The target here is a small transcriptional regulator, or one domain of one; proteins of this class control how genes are read. The binder is a minibinder, a mostly helical protein of 82 residues. Everything below about structure and binding comes from computer models, and none of it has been tested in the laboratory.

Target sequence: MPIIIRLDALLAERKMTARELAQRIDITEANLSILKNGHAKAVRFSTLEAICRELKCQPGDLLGYEQER

Starting binder sequence: SNSLELEDFDFAEALKDPRFRRIFIELLDGFREVRRRNAGKSKAAVRRARRRVIARMRRRARNNPQALALVRFWDAPIDYPQ

Predicted structure:
């Protein structure tokens, strides 16, 4: 799976829990966890924008691309 | 709660398209380079450098609605609140 979502690292840097973030962007903690693991069917741009706004990061801080080995 | 926007974008499916994948990687690389080359410069200088990347990538995404949406996401103003 080539897309990377660096949510754990950003949460740690901001000293924010996944529960706190989920509350702020109005999604469930379970849905945020699925997004983190890359198993969600699709990712909404509105959700990604909200995450970037709350974590004060740019899209490239949150998203990455990794060639599978 | 019901969401009328169950799916704005399917990243996994879009990344199977080599043209979309290239634009995604170029956005990642381009903005990383802006940050590196403009470290310590004014906000205006950083904004100008970001706008140049955006303009280039919008041209690269011509006629590709999914790629244009991706570029728009990178163009969104994400600043610290003051």
């Amino acid at each position: 799976m080539p897309i990377i979502i660096r949510l754990d690292a950003l949460l740690a840097e901001r000293k924010m829990t996944a529960r706190e973030l989920a509350q702020r962007i109005d999604i469930t903690e379970a849905n945020l966890s699925i997004l983190k693991n890359g198993h969600a069917k699709a990712v909404r741009f509105s959700t990604l924008e909200a995450i970037c706004r709350e974590l004060k990061c740019q899209p490239g801080d949150l998203l990455g691309y990794e060639q599978e080995r | 709660s019901n969401s009328l926007e169950l799916e704005d974008f399917d990243f996994a499916e879009a990344l199977k398209d080599p043209r979309f994948r290239r634009i995604f990687i170029e956005l990642l690389d381009g903005f990383r380079e802006v940050r590196r080359r403009n470290a310590g410069k004014s906000k205006a200088a950083v904004r100008r450098a970001r706008r140049r990347v955006i303009a280039r990538m919008r041209r690269r995404a011509r006629n590709n609605p999914q790629a244009l949406a991706l570029v728009r996401f990178w163009d969104a103003p994400i600043d610290y609140p003051q």

The site on the target has a nonpolar center and a charged rim. Ile3, Val43, Phe45, Leu48, Pro59, Leu63 and Tyr65 offer greasy or aromatic surface, with Gly64 among them. Around them lie Arg6, Lys41, Arg44, Lys56 and Arg53, which are positive, and Glu49 and Asp61, which are negative. The starting binder, the first baseline, covers the center with Phe9, Phe11, Leu15, Phe24, Leu28, Leu70, Phe73 and Trp74, and reaches the rim with residues such as Arg35.

The first mutant combines phenylalanine 11 to methionine with leucine 70 to glutamate. In the baseline, Phe11 on the second helix lies against the target's Ile3, Val43, Phe45 and Leu48, while Leu70 on the last helix touches the target's Phe45. Computed binding goes down sharply, and the baseline stands. The model cannot place the mutant reliably, so there are no new contacts to describe. One likely factor is the negative charge that Glu70 would bring to a nonpolar neighborhood, though the two substitutions are not separated.

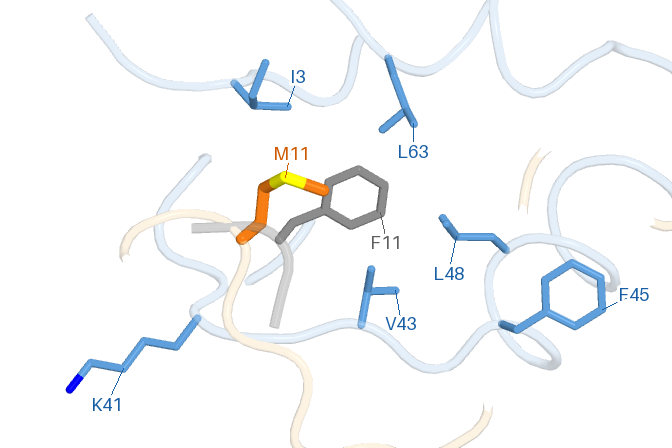
Binder phenylalanine 11 to methionine, old side chain gray and new one orange, with the target's Ile3, Lys41, Val43, Phe45, Leu48 and Leu63 in blue. These views use one predicted model apiece and draw its polar contacts as dashes; the text goes by what most predictions agree on, which may be fewer bonds.

Next come serine 3 to aspartate and phenylalanine 73 to isoleucine. Ser3 has no lasting contact with the target; Phe73 sits against the target's Phe45, Leu48, Glu49 and Pro59. Computed binding goes down, so neither substitution is kept. Ile73 still meets Phe45, Glu49 and Pro59 and adds Cys52, but loses Leu48, and Asp3 touches nothing. The loss of an aromatic ring beside the target's Phe45 may matter here.

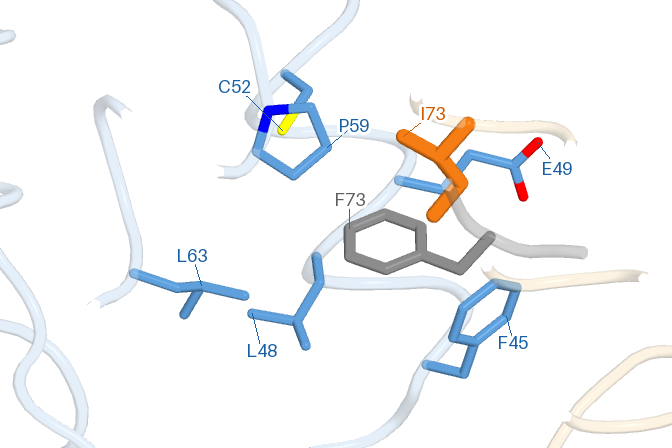
Binder phenylalanine 73 to isoleucine, with the target's Phe45, Leu48, Glu49, Cys52, Pro59 and Leu63.

Another mutant carries phenylalanine 11 to tyrosine and leucine 28 to tyrosine. Phe11 has the contacts already described, and Leu28 on the third helix rests on the target's Gly64 and Tyr65. Computed binding stays about level, and the baseline is unchanged. Tyr11 now touches the target's Ile3, Ile5, Ala42 and Val43, and its side chain hydrogen-bonds to the backbone of Ala40. Tyr28 hydrogen-bonds to the target's Arg6 and meets Gly60 and Tyr65. Both keep nonpolar surface while adding a hydroxyl, which may be why gains and losses roughly cancel.

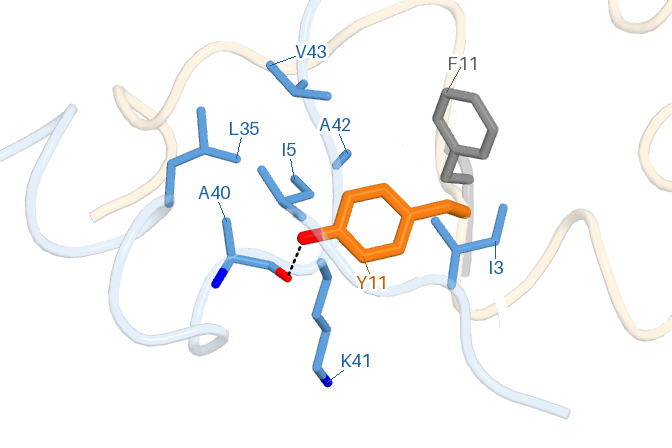
Binder phenylalanine 11 to tyrosine, with the target's Ile3, Ile5, Leu35, Ala40, Lys41, Ala42 and Val43.

In the following mutant, phenylalanine 24 to arginine accompanies arginine 50 to serine. Phe24 nestles against the target's Leu63, Gly64 and Tyr65, and Arg50 hydrogen-bonds to the target's Gln58. Computed binding drops by a wide margin, leaving the baseline in place. No dependable pose emerges. Placing a positive charge where an aromatic ring met nonpolar surface is a plausible cause, but the loss of Arg50 could contribute.

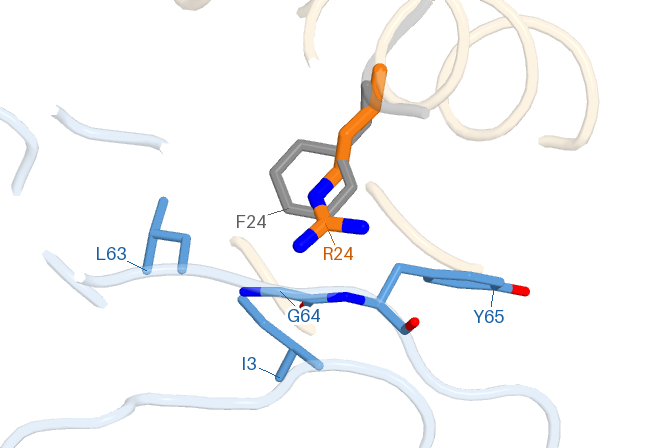
Binder phenylalanine 24 to arginine, laid onto the earlier design's pose, with the target's Ile3, Leu63, Gly64 and Tyr65.

Phenylalanine 11 to tyrosine returns, this time with arginine 21 to asparagine. Arg21 lies along the target's Tyr65. Computed binding is nearly unchanged, and the baseline holds. Tyr11 again hydrogen-bonds to the backbone of the target's Ala40 and spreads over residues from Met1 to Val43, while Asn21 makes only slight contact with Tyr65. Tyrosine's retained ring probably helps position 11 tolerate the change.

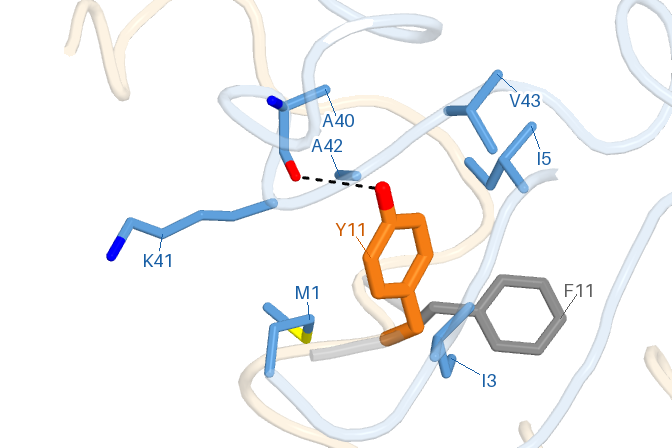
Binder phenylalanine 11 to tyrosine, with the target's Met1, Ile3, Ile5, Ala40, Lys41, Ala42 and Val43.

The next pair is phenylalanine 73 to tyrosine and isoleucine 78 to valine. Phe73 has its contacts with the target's Phe45, Leu48, Glu49 and Pro59; Ile78 lightly grazes the target's Cys52. Computed binding goes down heavily, and the baseline remains. Tyr73 keeps Phe45, Glu49 and Pro59 and gains a hydrogen bond to the backbone of Glu49, and Val78 reaches Cys57 and Gln58. Yet the whole binder shifts, giving up Phe9's backbone bond with the target's Val43 and contacts made by Phe11 and Leu15. Those losses fit the decline, but what causes the shift is unclear.

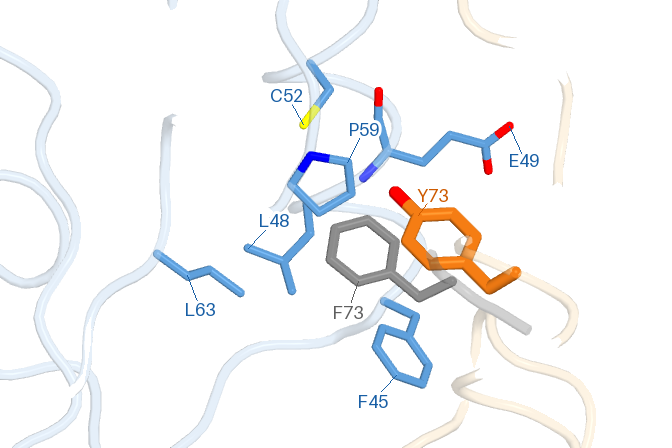
Binder phenylalanine 73 to tyrosine, with the target's Phe45, Leu48, Glu49, Cys52, Pro59 and Leu63.

Aspartate 8 to glutamate is paired with arginine 35 to histidine. Asp8, in a loop, makes slight contact with the target's Arg44; Arg35 hydrogen-bonds to the target's Gln58 and forms a salt bridge with Asp61. Computed binding comes out about even, with no update to the baseline. Glu8 now rests against Arg44, an approach that opposite charges would favor, while His35 has no lasting contact. Either the lost salt bridge counts for little in the model or something else offsets it.

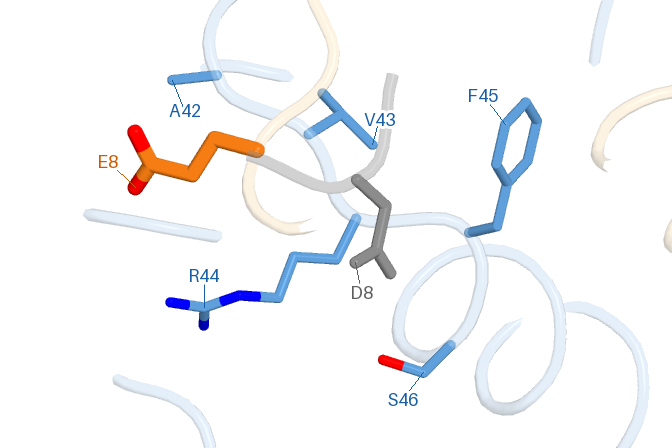
Binder aspartate 8 to glutamate, with the target's Ala42, Val43, Arg44, Phe45 and Ser46.

Glutamate 7 to tyrosine and tryptophan 74 to serine are tried together. Glu7 lightly touches the target's Arg44, and Trp74 covers the target's Pro59 and Leu63. Computed binding falls far below the baseline, which is retained. The mutant has no reliable modeled position. Serine is small and polar, so it would leave much of Trp74's nonpolar contact unfilled; that is the likelier reason, though Tyr7 is not ruled out.

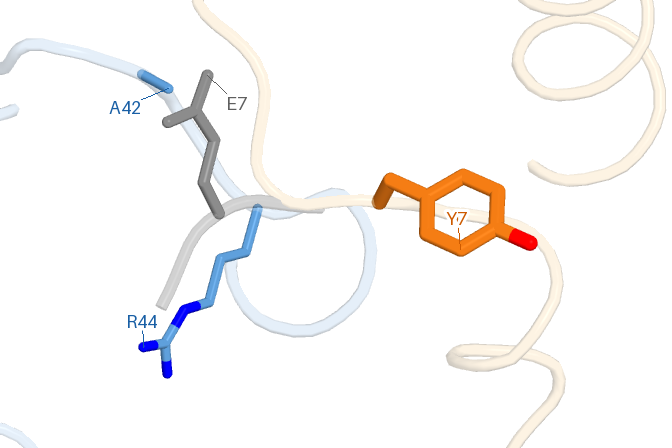
Binder glutamate 7 to tyrosine, laid onto the earlier design's pose, with the target's Ala42 and Arg44.

A further mutant has aspartate 10 to histidine and phenylalanine 24 to leucine. Asp10 sits at the edge of the target's Lys41 and Ala42, and Phe24 is against Leu63, Gly64 and Tyr65. Computed binding goes down, and the baseline carries on. His10 touches Ala42, whereas Leu24 meets Ile3 and leaves its three former partners. Leucine is smaller and lacks a ring, which may explain the weaker hold on this patch.

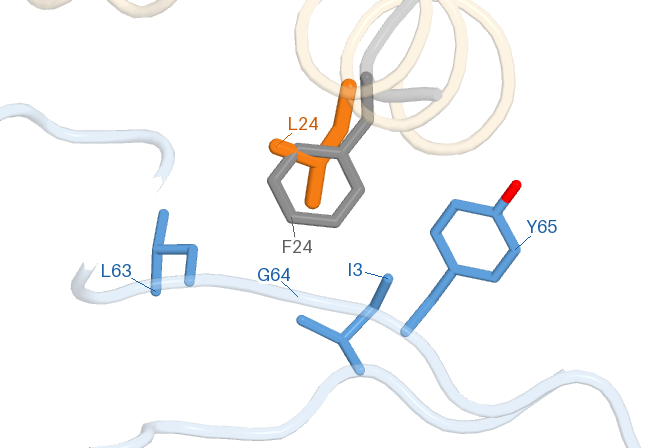
Binder phenylalanine 24 to leucine, with the target's Ile3, Leu63, Gly64 and Tyr65.

Leucine 28 to phenylalanine comes with tyrosine 80 to arginine. Leu28 touches the target's Gly64 and Tyr65, and Tyr80 has slight contact with Lys56. Computed binding declines, so both substitutions are dropped. Phe28 keeps its partners and adds Gly60; Arg80 stays loosely near Lys56 and Gln58. Arg80 and Lys56 are both positive, a possible penalty, but Leu15 and Arg21 also lose the target's Tyr65, and the pair cannot be untangled.

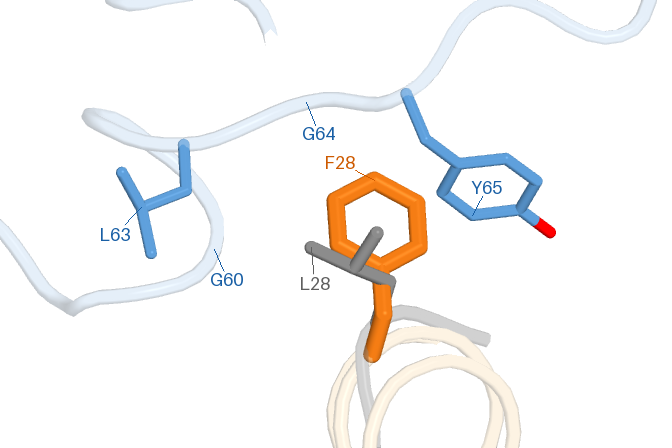
Binder leucine 28 to phenylalanine, with the target's Gly60, Leu63, Gly64 and Tyr65.

The next mutant joins glutamate 5 to glutamine and phenylalanine 9 to leucine. Glu5 lightly touches the target's Arg44 and Ser46, while Phe9 shares a backbone-to-backbone hydrogen bond with Val43 and lies on Phe45. Computed binding goes down, and the baseline persists. Gln5 has no lasting contact; Leu9 keeps Phe45 but not the backbone bond. Glutamine also lacks the negative charge that could attract Arg44, so either position may be responsible.

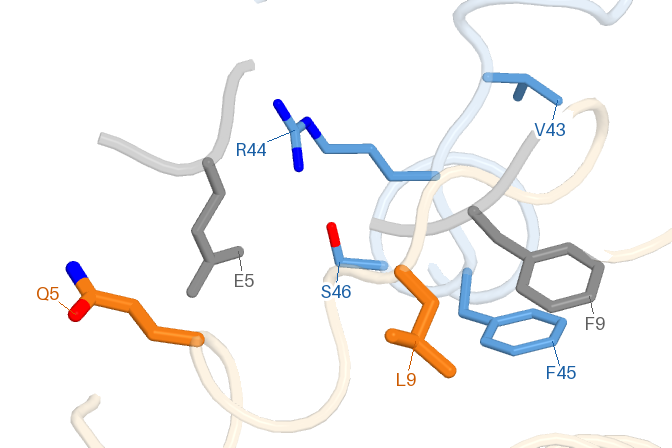
Binder phenylalanine 9 to leucine and glutamate 5 to glutamine, with the target's Val43, Arg44, Phe45 and Ser46.

Glutamate 5 to aspartate is combined with aspartate 8 to leucine. Both old residues make only slight contact with the target's Arg44, and Glu5 also brushes Ser46. Computed binding goes up, and this mutant, with Asp5 and Leu8, becomes the new baseline. Asp5 forms a salt bridge with Arg44, and Leu8 settles on Ala42 and Val43. The paired charges and the added nonpolar contact both suit their surroundings, but their shares of the gain are unknown.

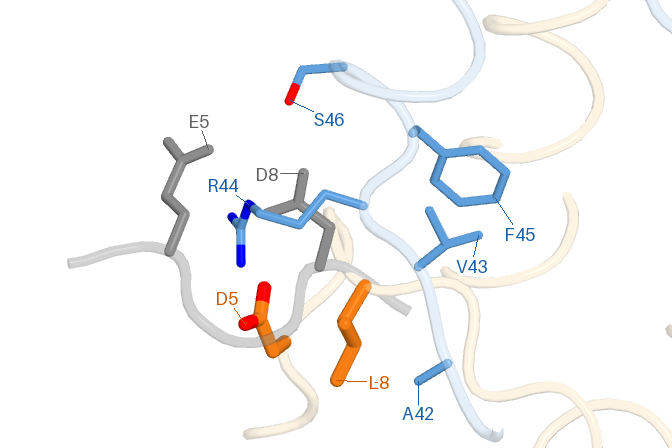
Binder aspartate 8 to leucine and glutamate 5 to aspartate, with the target's Ala42, Val43, Arg44, Phe45 and Ser46.

On this baseline, leucine 8 to proline is tested with asparagine 64 to phenylalanine. Leu8 touches the target's Ala42 and Val43; Asn64 touches nothing lasting. Computed binding scarcely changes, and the baseline keeps Leu8. Pro8 meets Ala42 and Arg44, and Phe64 remains without a partner. Proline is still nonpolar, which may be enough at this loop.

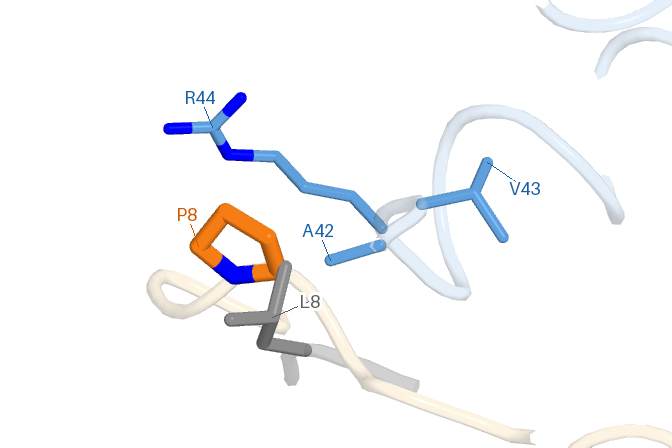
Binder leucine 8 to proline, with the target's Ala42, Val43 and Arg44.

Aspartate 10 to tyrosine and leucine 28 to asparagine follow. Asp10 now rests on the target's Ala42, and Leu28 on Gly64 and Tyr65. Computed binding is much the same, so the baseline does not move. Tyr10 stays on Ala42; Asn28 touches Tyr65, and its side chain hydrogen-bonds to the backbone of Leu63. That polar bond may make up for lost nonpolar contact.

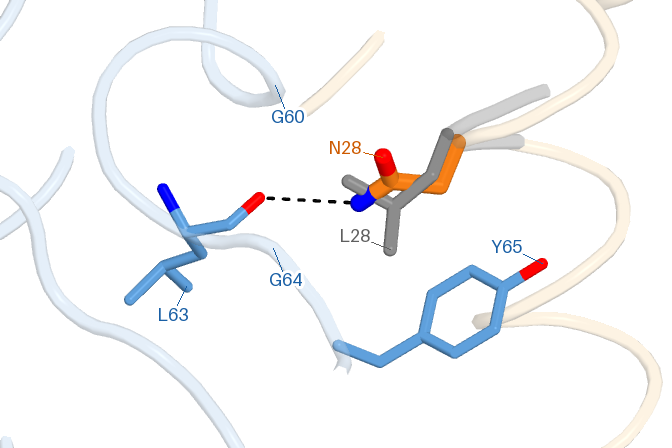
Binder leucine 28 to asparagine, with the target's Gly60, Leu63, Gly64 and Tyr65.

Leucine 8 to proline appears again, now beside asparagine 38 to tyrosine. Leu8 has its contacts with the target's Ala42 and Val43, and Asn38 has none that last. Computed binding goes up, and Pro8 and Tyr38 join Asp5 in the baseline. Pro8 rests on Arg44, Tyr38 touches nothing, and Asp5 gains backbone hydrogen bonds with Phe45 and Ser46. Those bonds may help, but the contacts do not show why Pro8 does better here than beside Phe64.

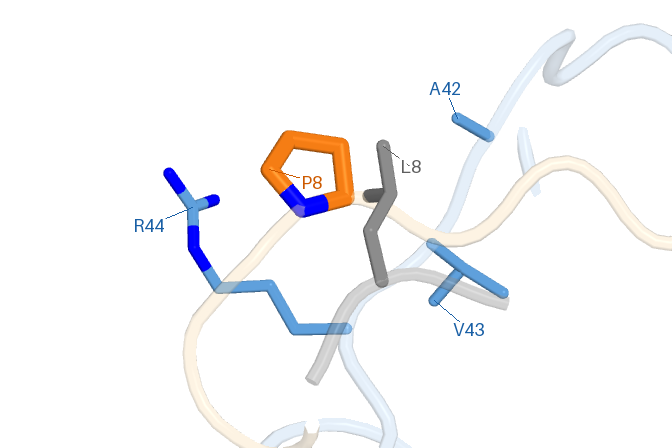
Binder leucine 8 to proline, with the target's Ala42, Val43 and Arg44.

Leucine 6 to tyrosine and proline 8 to tryptophan form another mutant. Leu6 hydrogen-bonds through its backbone to the target's Arg44, and Pro8 sits against the same arginine. Computed binding is essentially flat, and the baseline stays. Trp8 spreads over Ala42, Val43 and Arg44, but Tyr6 has no lasting contact and Asp5 loses its backbone-to-backbone bonds. The wider contact of a large ring is perhaps balanced by those losses.

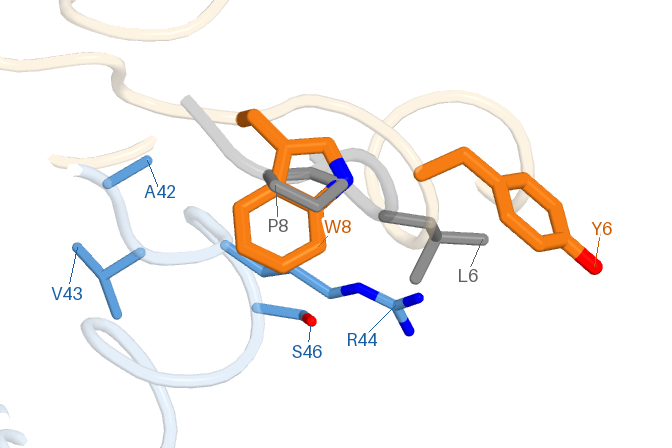
Binder proline 8 to tryptophan and leucine 6 to tyrosine, with the target's Ala42, Val43, Arg44 and Ser46.

That completes the series. The best design is the last baseline, which differs from the start by glutamate 5 to aspartate, aspartate 8 to proline and asparagine 38 to tyrosine. Its computed binding is far above the start's.

Final binder sequence: SNSLDLEPFDFAEALKDPRFRRIFIELLDGFREVRRRYAGKSKAAVRRARRRVIARMRRRARNNPQALALVRFWDAPIDYPQ

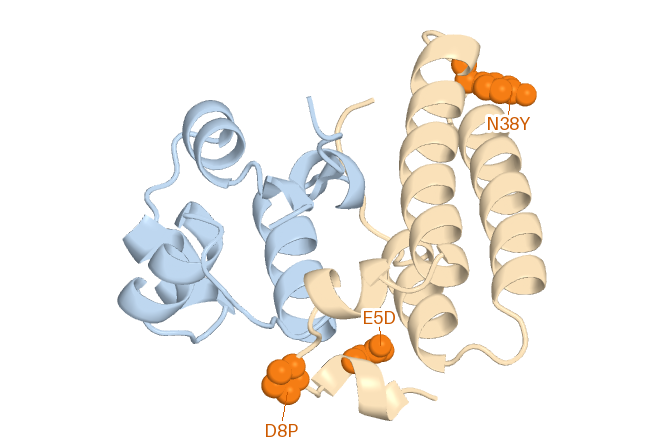
The whole final complex, target pale blue and binder pale orange, with the side chains that differ from the start as orange spheres.

What this target wants, as far as the predictions favor anything, is a nonpolar, largely aromatic core on the binder. Position 73 should stay phenylalanine: isoleucine and tyrosine both come out worse there, each with a companion substitution. Position 24, facing Leu63, Gly64 and Tyr65, also favors phenylalanine over leucine or arginine. Position 11 accepts phenylalanine or tyrosine, while methionine was seen only in a failing pair. Phe9, Leu70 and Trp74 are best left alone, since each was replaced only in a mutant predicted to bind less well, though never by itself.

Other positions are more forgiving. Position 28 tolerates leucine, tyrosine or asparagine; phenylalanine appeared only in a weaker pair. Position 8, near Ala42, Val43 and Arg44, takes several kinds of side chain, and the gains came with leucine and then proline. At position 5, a short negative side chain opposite Arg44 looks promising. The salt bridge from Arg35 to Asp61 seems dispensable in the one mutant that removes it.

The substitutions to avoid are charged or small polar side chains facing the nonpolar center, and loss of the rings at positions 24 and 73. Because every mutant changes two residues, these lessons are leads to test one at a time.